# Design review of a minibinder against Haloplanus thioredoxin

The binder covered a patch of Haloplanus thioredoxin made mostly of loops. A tryptophan lay at its centre, with acidic residues on one side, a stretch of accessible backbone on another, and polar side chains from a helix along the rim.

Target sequence: MTVRLLDFYADWCGPCDAQEPILEELLADYEGVELTKIDVDQDQDTANEYQVQSLPTVVVENDDGIVDRFVGVTQRPDIEDALQRAGV

Starting binder, 64 residues: DEEEEDDSGLSRRERVERKMRRHAVKMVRFFGRKFRQNPSAELARNFLRQARDFLATMRRELAQ

This is the structural model for those sequences.
Amino acid sequence: MTVRLLDFYADWCGPCDAQEPILEELLADYEGVELTKIDVDQDQDTANEYQVQSLPTVVVENDDGIVDRFVGVTQRPDIEDALQRAGV
Amino acid sequence: DEEEEDDSGLSRRERVERKMRRHAVKMVRFFGRKFRQNPSAELARNFLRQARDFLATMRRELAQ
């Protein structure tokens, strides 16, 4: 089971700067999670596929699909709960 | 985070203003595409919130 964190961001999104260190610190404690950063201006198709309408947006997914979606700066406890449900 | 590009000859303020203009264009294009596809009140609120955050960031960077 592959667990992925998708971090949707853009360089015009000030709050996205706050999201990144939260994800980095969290992932230092997890070895089985892949982080993918998606710049919505460079990869519009993926942003549309995941229906991203606001930034930052974090998606937790596994091989079965999307486990959870978070809009706005999201703190570690909520992301960790989603990671555990995803199979980490 | 945005790296400084080769803007030799520009002051720090001028580099910040150029960056913010580029970013404003990108933000407007992102939301413009979404409004064209699926206009809604929720999308409008998302845009206004995002624009407010952008303006707050711009004011802070220009004040430095």

All structures, and all verdicts on whether an edit helped, hurt or preserved binding, were computed rather than measured.

In the starting model, binder helix 1 laid H23, K26, M27, F30 and F31 against target W12, while its R33 and K34 reached target Q44 and N48. Binder helix 2 met target S54 through N46 and R49, target W12 and L55 through Q50, and target P15 through D53. Each design was made from, and compared with, the best one so far, called the reference. All edits were to the binder, and target residues are labelled as such.

## The tryptophan loop and the neighbouring backbone

The model suggested that H23->W with N46->Q greatly hindered recognition of the target. H23 had rested against target D11 and W12 and hydrogen-bonded to the backbone of that aspartate. Tryptophan kept the packing but lost the bond, perhaps because its larger ring could not place a donor in the same spot. On helix 2, Q46 reached target Q53 as well as S54, while binder K34 lost its contact with target Q53. Neither edit could be blamed alone, and both were dropped.

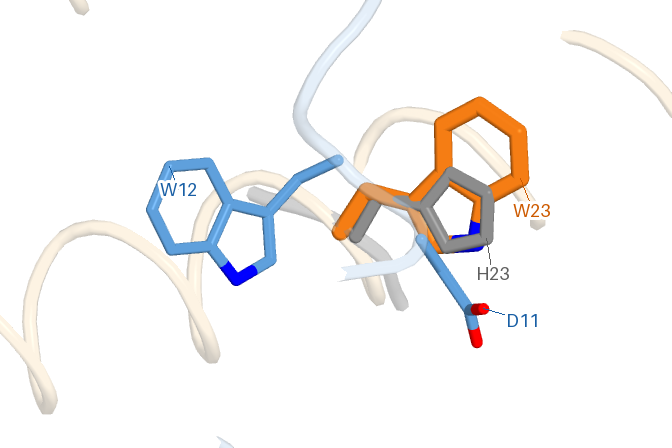
H23->W beside target D11 and W12, with the old side chain in gray, the new one in orange and target residues in blue. Dashes in these pictures mark polar contacts in a single prediction; the discussion ignores those that don't recur across predictions.

The binder bearing M27->W and Q50->V was predicted to engage the target far less tightly than the reference. Both original residues had touched target W12, and Q50 had also lain against target L55 and hydrogen-bonded to its backbone. The variant could not be placed reliably, so its contacts were unknown. A valine side chain cannot make that bond, and tryptophan at 27 may have crowded the target's own ring.

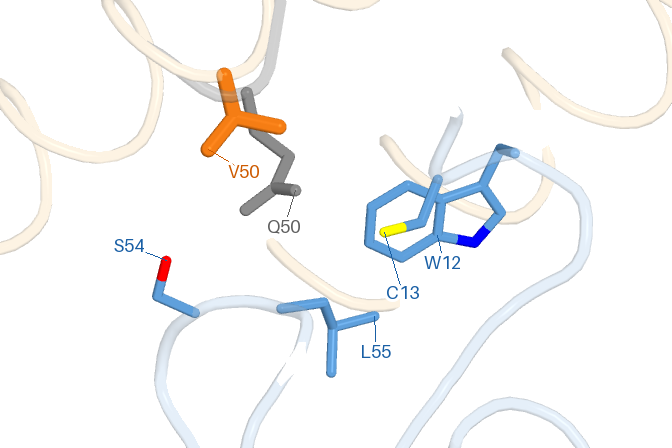
Q50->V, laid onto the reference pose, with target W12, S54 and L55.

## The polar rim and the edge of helix 2

With K34->Y on helix 1, computed affinity fell. The lysine had hydrogen-bonded to both target N48 and the backbone of target V52. Tyrosine retained the backbone bond and lay against target V52 and Q53, but gave up target N48. Farther away, binder H23 lost its bond to target D11. A flexible amine able to serve several acceptors seemed to suit this rim better than a rigid ring with a single hydroxyl.

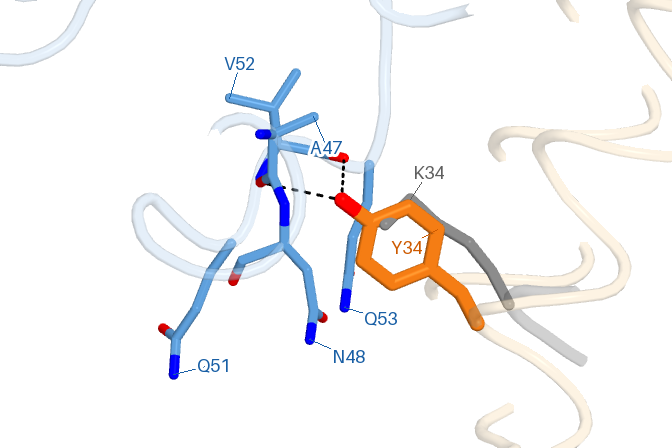
K34->Y near target N48, V52 and Q53.

When R33->Q and D53->W were made together, predicted recognition deteriorated. R33 had lain along target Q44 and hydrogen-bonded to it, whereas the shorter glutamine hardly reached it. On helix 2, tryptophan sat against target P15 as aspartate had, finding no new partner for its extra bulk. The lost rim bond was a plausible cause, although the edits were not separated.

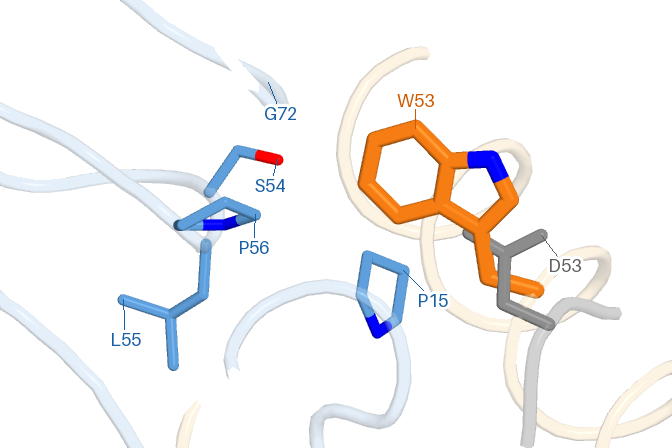
D53->W with target P15, L55 and P56.

## Side chains around target W12 and D11

Benchmarked against the reference, the F54->L design ranked about equally for predicted binding. Phenylalanine at this helix 2 position only grazed target W12, and leucine did the same. Binder K34 lost its contact with target Q53 at no evident cost. A smaller hydrophobic residue was therefore tolerated in this setting, but it offered no gain and F54 stayed.

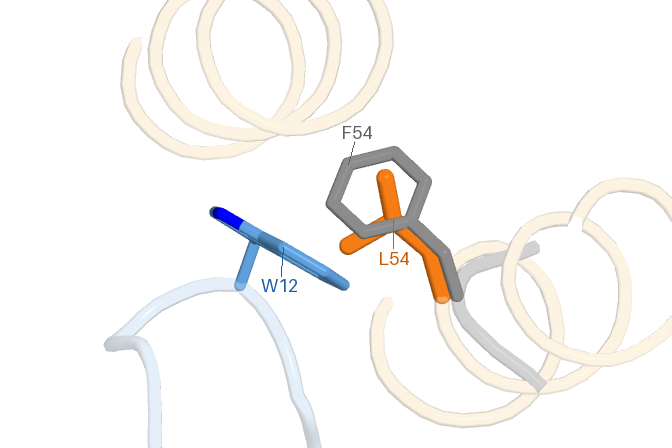
F54->L beside target W12.

The calculations indicated that F31->A on helix 1 impaired recognition. The phenyl ring had pressed against target W12, and alanine was too short to keep any lasting contact with the target. Binder F30 picked up target Q53 and L55, and binder Q50 shifted its packing from target L55 to S54, but these adjustments did not compensate. The ring at 31 probably helped to shield the target tryptophan from water.

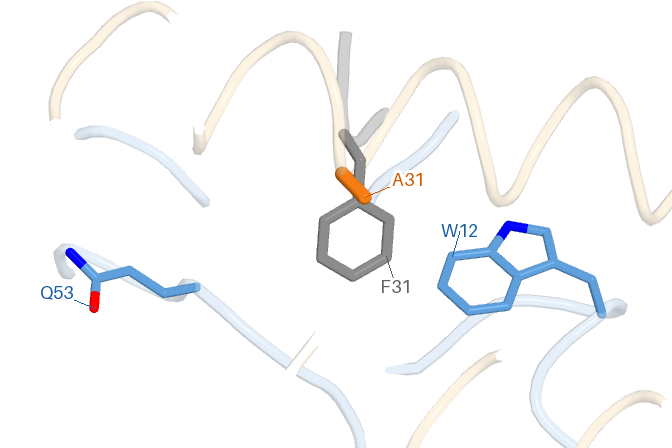
F31->A with target W12 and Q53.

The design carrying K26->H and F31->W was modelled as binding much more weakly than the reference. K26 had formed a salt bridge with target D11 and touched target W12 and D41, while F31 also lay on the tryptophan. No dependable bound arrangement emerged. Histidine, shorter and mostly uncharged, would be a poor partner for the aspartate, and an indole at 31 may have been too large. Either could have caused the loss.

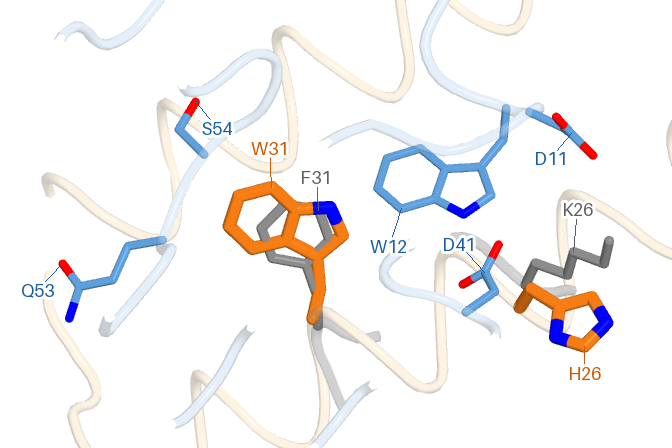
K26->H and F31->W among target D11, W12, D41, Q53 and S54.

The binder was next modified by H23->R, and its predicted affinity rose. Arginine preserved the packing against target D11 and W12 and added a salt bridge to the aspartate. The likely benefit was a positive charge beside an acidic residue, carried on a chain flexible enough to lie along the tryptophan. This design became the reference.

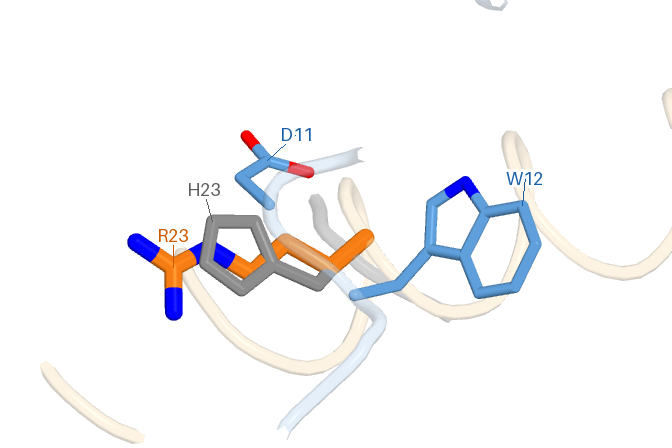
H23->R beside target D11 and W12.

## Between target W12 and the V52 to L55 loop

Once L43->V and Q50->N were introduced on helix 2, modelled recognition improved. L43 had only brushed target Q53, and valine made no consistent contact. N50 kept the packing on target W12 and the hydrogen bond to the backbone of target L55, though it no longer packed against that leucine. A shorter amide may have made the same bond with less freedom to lose, but the contacts did not clearly explain the gain or assign it to either edit. Both were carried forward with R23. In this new reference, binder F54 rested on target W12, and binder F31 touched target S54 as well as W12.

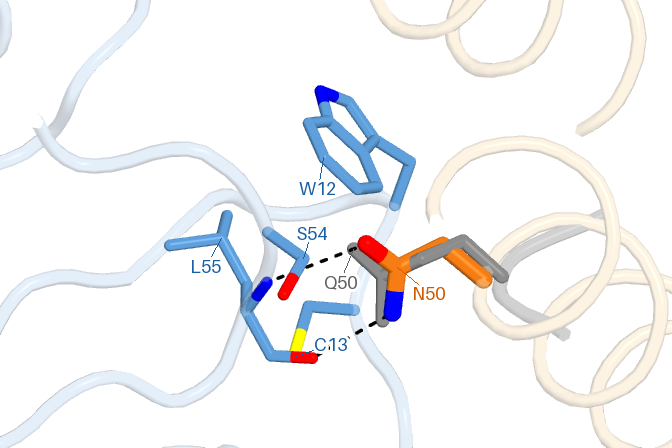
Q50->N with target W12, S54 and L55.

Set against that reference, the design with F31->Y and F54->V ranked far lower for computed binding. Both phenylalanines had contacted target W12, one from each helix, and the variant had no trustworthy placement. Tyrosine may have pushed a hydroxyl into a snug nonpolar site, while valine would offer less surface and is less at home in a helix. Their separate effects were unknown.

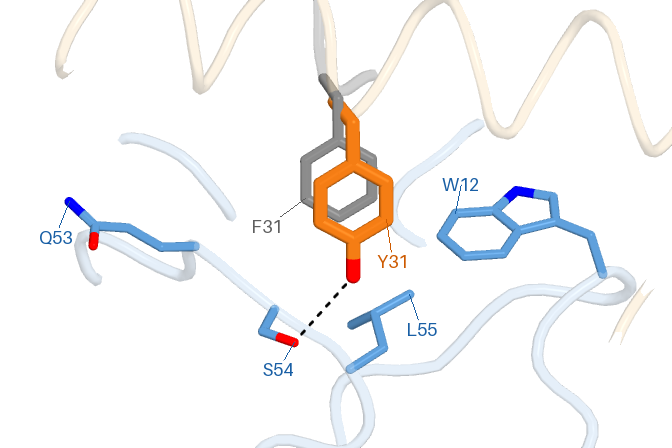
F31->Y near target W12, Q53, S54 and L55.

According to the model, F31->I with K34->G severely hindered recognition. Isoleucine did not maintain the contacts with target W12 and S54, and glycine lost the hydrogen bonds to target N48 and V52. Binder R33 also lost its bond to target Q44. New contacts from binder F30 and R49 to the target loop around L55 did not offset this. Both the centre and the rim had lost contacts, and glycine may also have loosened helix 1.

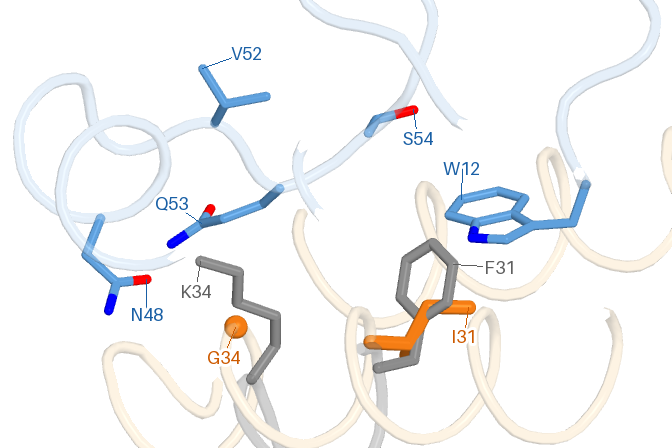
K34->G and F31->I with target W12, N48, V52 and S54.

The binder with F30->I was expected to hold the target far less tightly than the reference did. From helix 1, F30 had spanned target W12, V40 and Q53, linking separate loops of the site. The model found no convincing pose with isoleucine. Because this was a lone edit between nonpolar residues, it suggested that hydrophobicity was insufficient and that the reach or flat shape of the ring mattered.

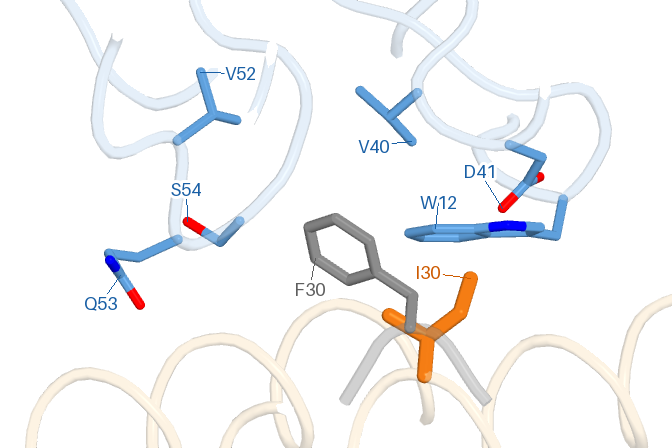
F30->I, laid onto the reference pose, among target W12, V40 and Q53.

## Helix 2 beside target W12 and G14

The edit F54->R was made, and predicted affinity fell sharply. Phenylalanine had leaned on target W12, and the arginine variant could not be positioned with confidence. Given that leucine had been tolerated in the starting binder, the position appeared to need nonpolar character more than a ring. A charge there may have disturbed either the interface or the packing between the binder's helices.

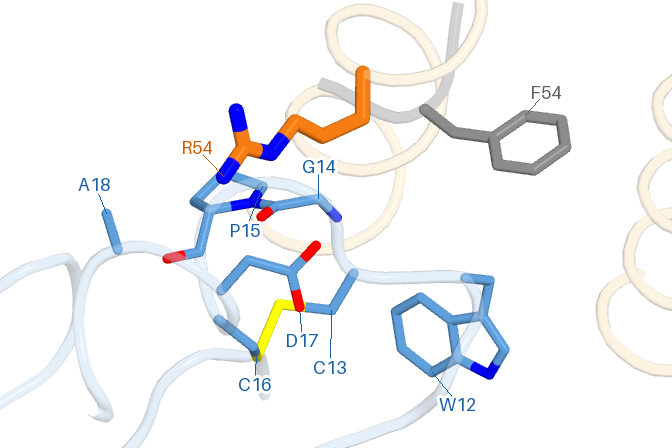
F54->R, laid onto the reference pose, along target residues W12 to A18.

With T57->D in place, computed recognition continued essentially unaltered. Threonine and aspartate alike made only glancing contact with target G14. The position seemed peripheral enough to accept a negative charge without benefiting from it, and T57 was retained.

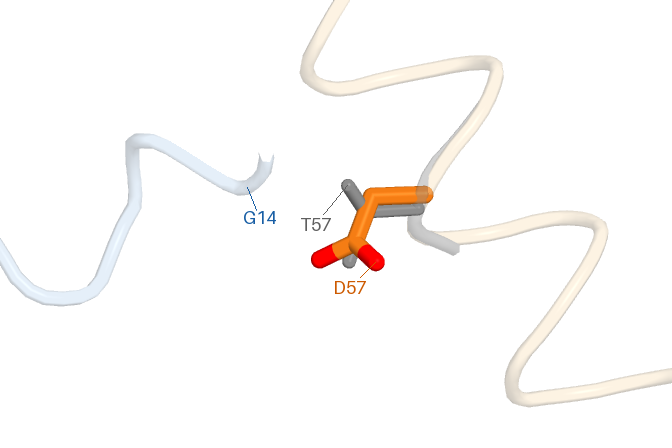
T57->D beside target G14.

## The acidic patch and the polar contacts beyond it

Compared with the reference, the R23->K design ranked about level for predicted binding. Lysine still lay against target D11 and W12 but showed neither the salt bridge nor the backbone hydrogen bond that arginine made to the aspartate. Binder K34 regained contact with target Q53. The advantage over histidine therefore probably came from a long, positively charged side chain near the acid, more than from one exact bond geometry. R23 stayed.

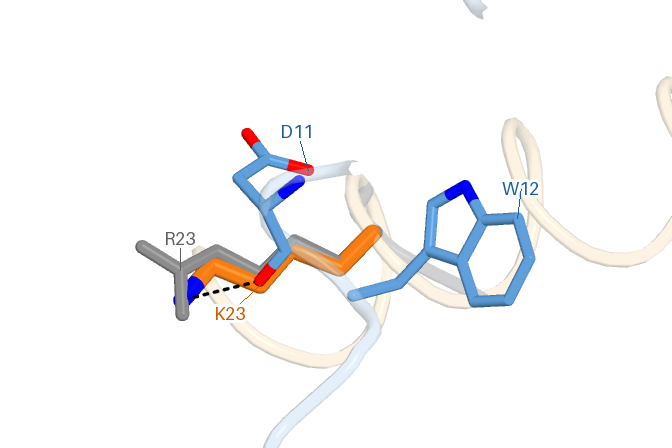
R23->K beside target D11 and W12.

The model suggested that pairing R23->K with K26->F weakened recognition. K23 made the same contacts as in the preceding design. F26 kept the contact with target D41 but could not form the salt bridge to target D11. Since R23->K alone had been neutral, the loss pointed to position 26, at least with lysine at 23. Neither position now formed a salt bridge with the aspartate.

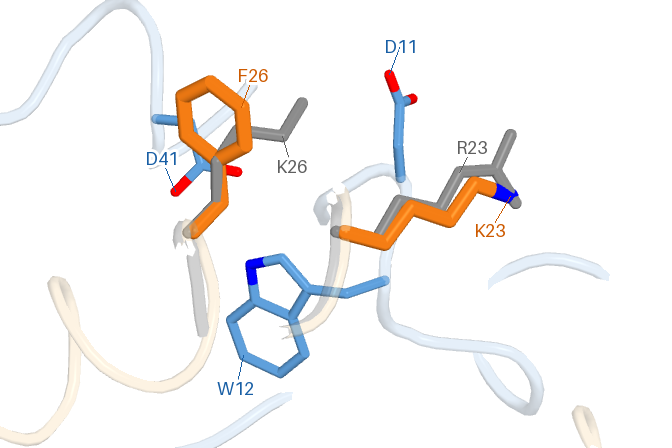
R23->K and K26->F with target D11, W12 and D41.

The binder bearing K26->N and R33->L was predicted to engage the target less tightly than the reference. Asparagine still touched target D41 but lost the salt bridge to target D11. Leucine lost the hydrogen bond to target Q44 and scarcely met that residue. Each edit removed a positive charge and a polar interaction, so the result agreed with earlier designs at these positions without showing which mattered more.

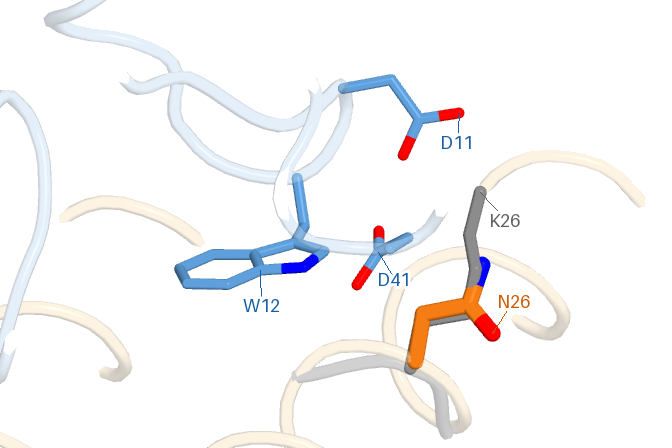
K26->N near target D11, W12 and D41.

When R23->H and N50->Q restored the starting residues at those positions, predicted recognition deteriorated greatly. Histidine kept the backbone bond to target D11 but lost the salt bridge. Glutamine kept its backbone bond and again packed against target L55, and binder K26 regained target W12, so added contact did not mean a better design. This variant differed from the start only by V43, which suggested that valine alone could not sustain the earlier gains. The loss could not be divided between positions 23 and 50.

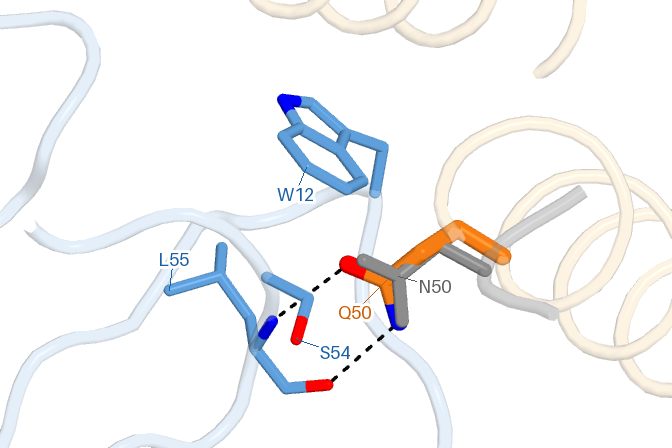
N50->Q with target W12, S54 and L55.

## The interface as a whole

The best design carried H23->R, L43->V and Q50->N. It ranked far above the starting binder for predicted binding, and its interface was modelled with confidence.

Final sequence: DEEEEDDSGLSRRERVERKMRRRAVKMVRFFGRKFRQNPSAEVARNFLRNARDFLATMRRELAQ

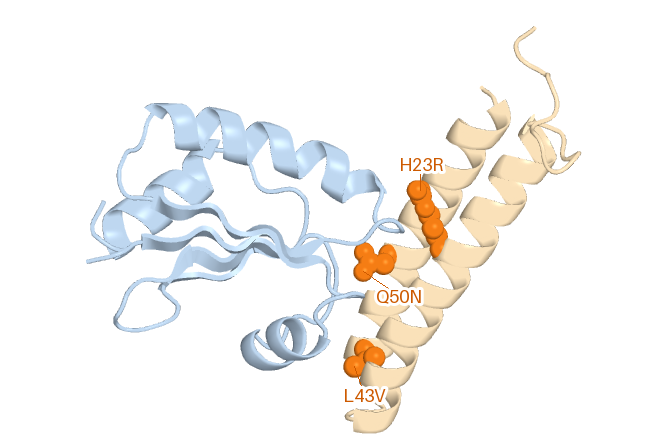
The final complex, with the target in pale blue, the binder in pale orange and the side chains that differ from the start as orange spheres.

The predictions favored a close-fitting nonpolar surround for target W12, supplied by binder M27, F30, F31 and F54. Phenylalanine was preferred at 30 and 31, where single edits to isoleucine and alanine, respectively, were costly. Other replacements at 31, and tryptophan at 27, appeared only in paired designs, all of which fared far worse. Position 54 accepted leucine in the starting binder but not arginine in the later one.

Around that centre, the predictions favored arginine or lysine at 23 and lysine at 26, facing target D11. They also favored long hydrogen-bond donors at the rim, with R33 reaching target Q44 and K34 reaching target N48 and the V52 backbone, although R33 was never edited alone. Asparagine at 50, introduced together with V43, was the preferred partner for the backbone of target L55, and position 57 appeared to leave room for variation. The changes to avoid were trimming or enlarging the central rings of helix 1, placing a positive charge at 54, and trading the basic side chains at the acidic patch and rim for neutral ones.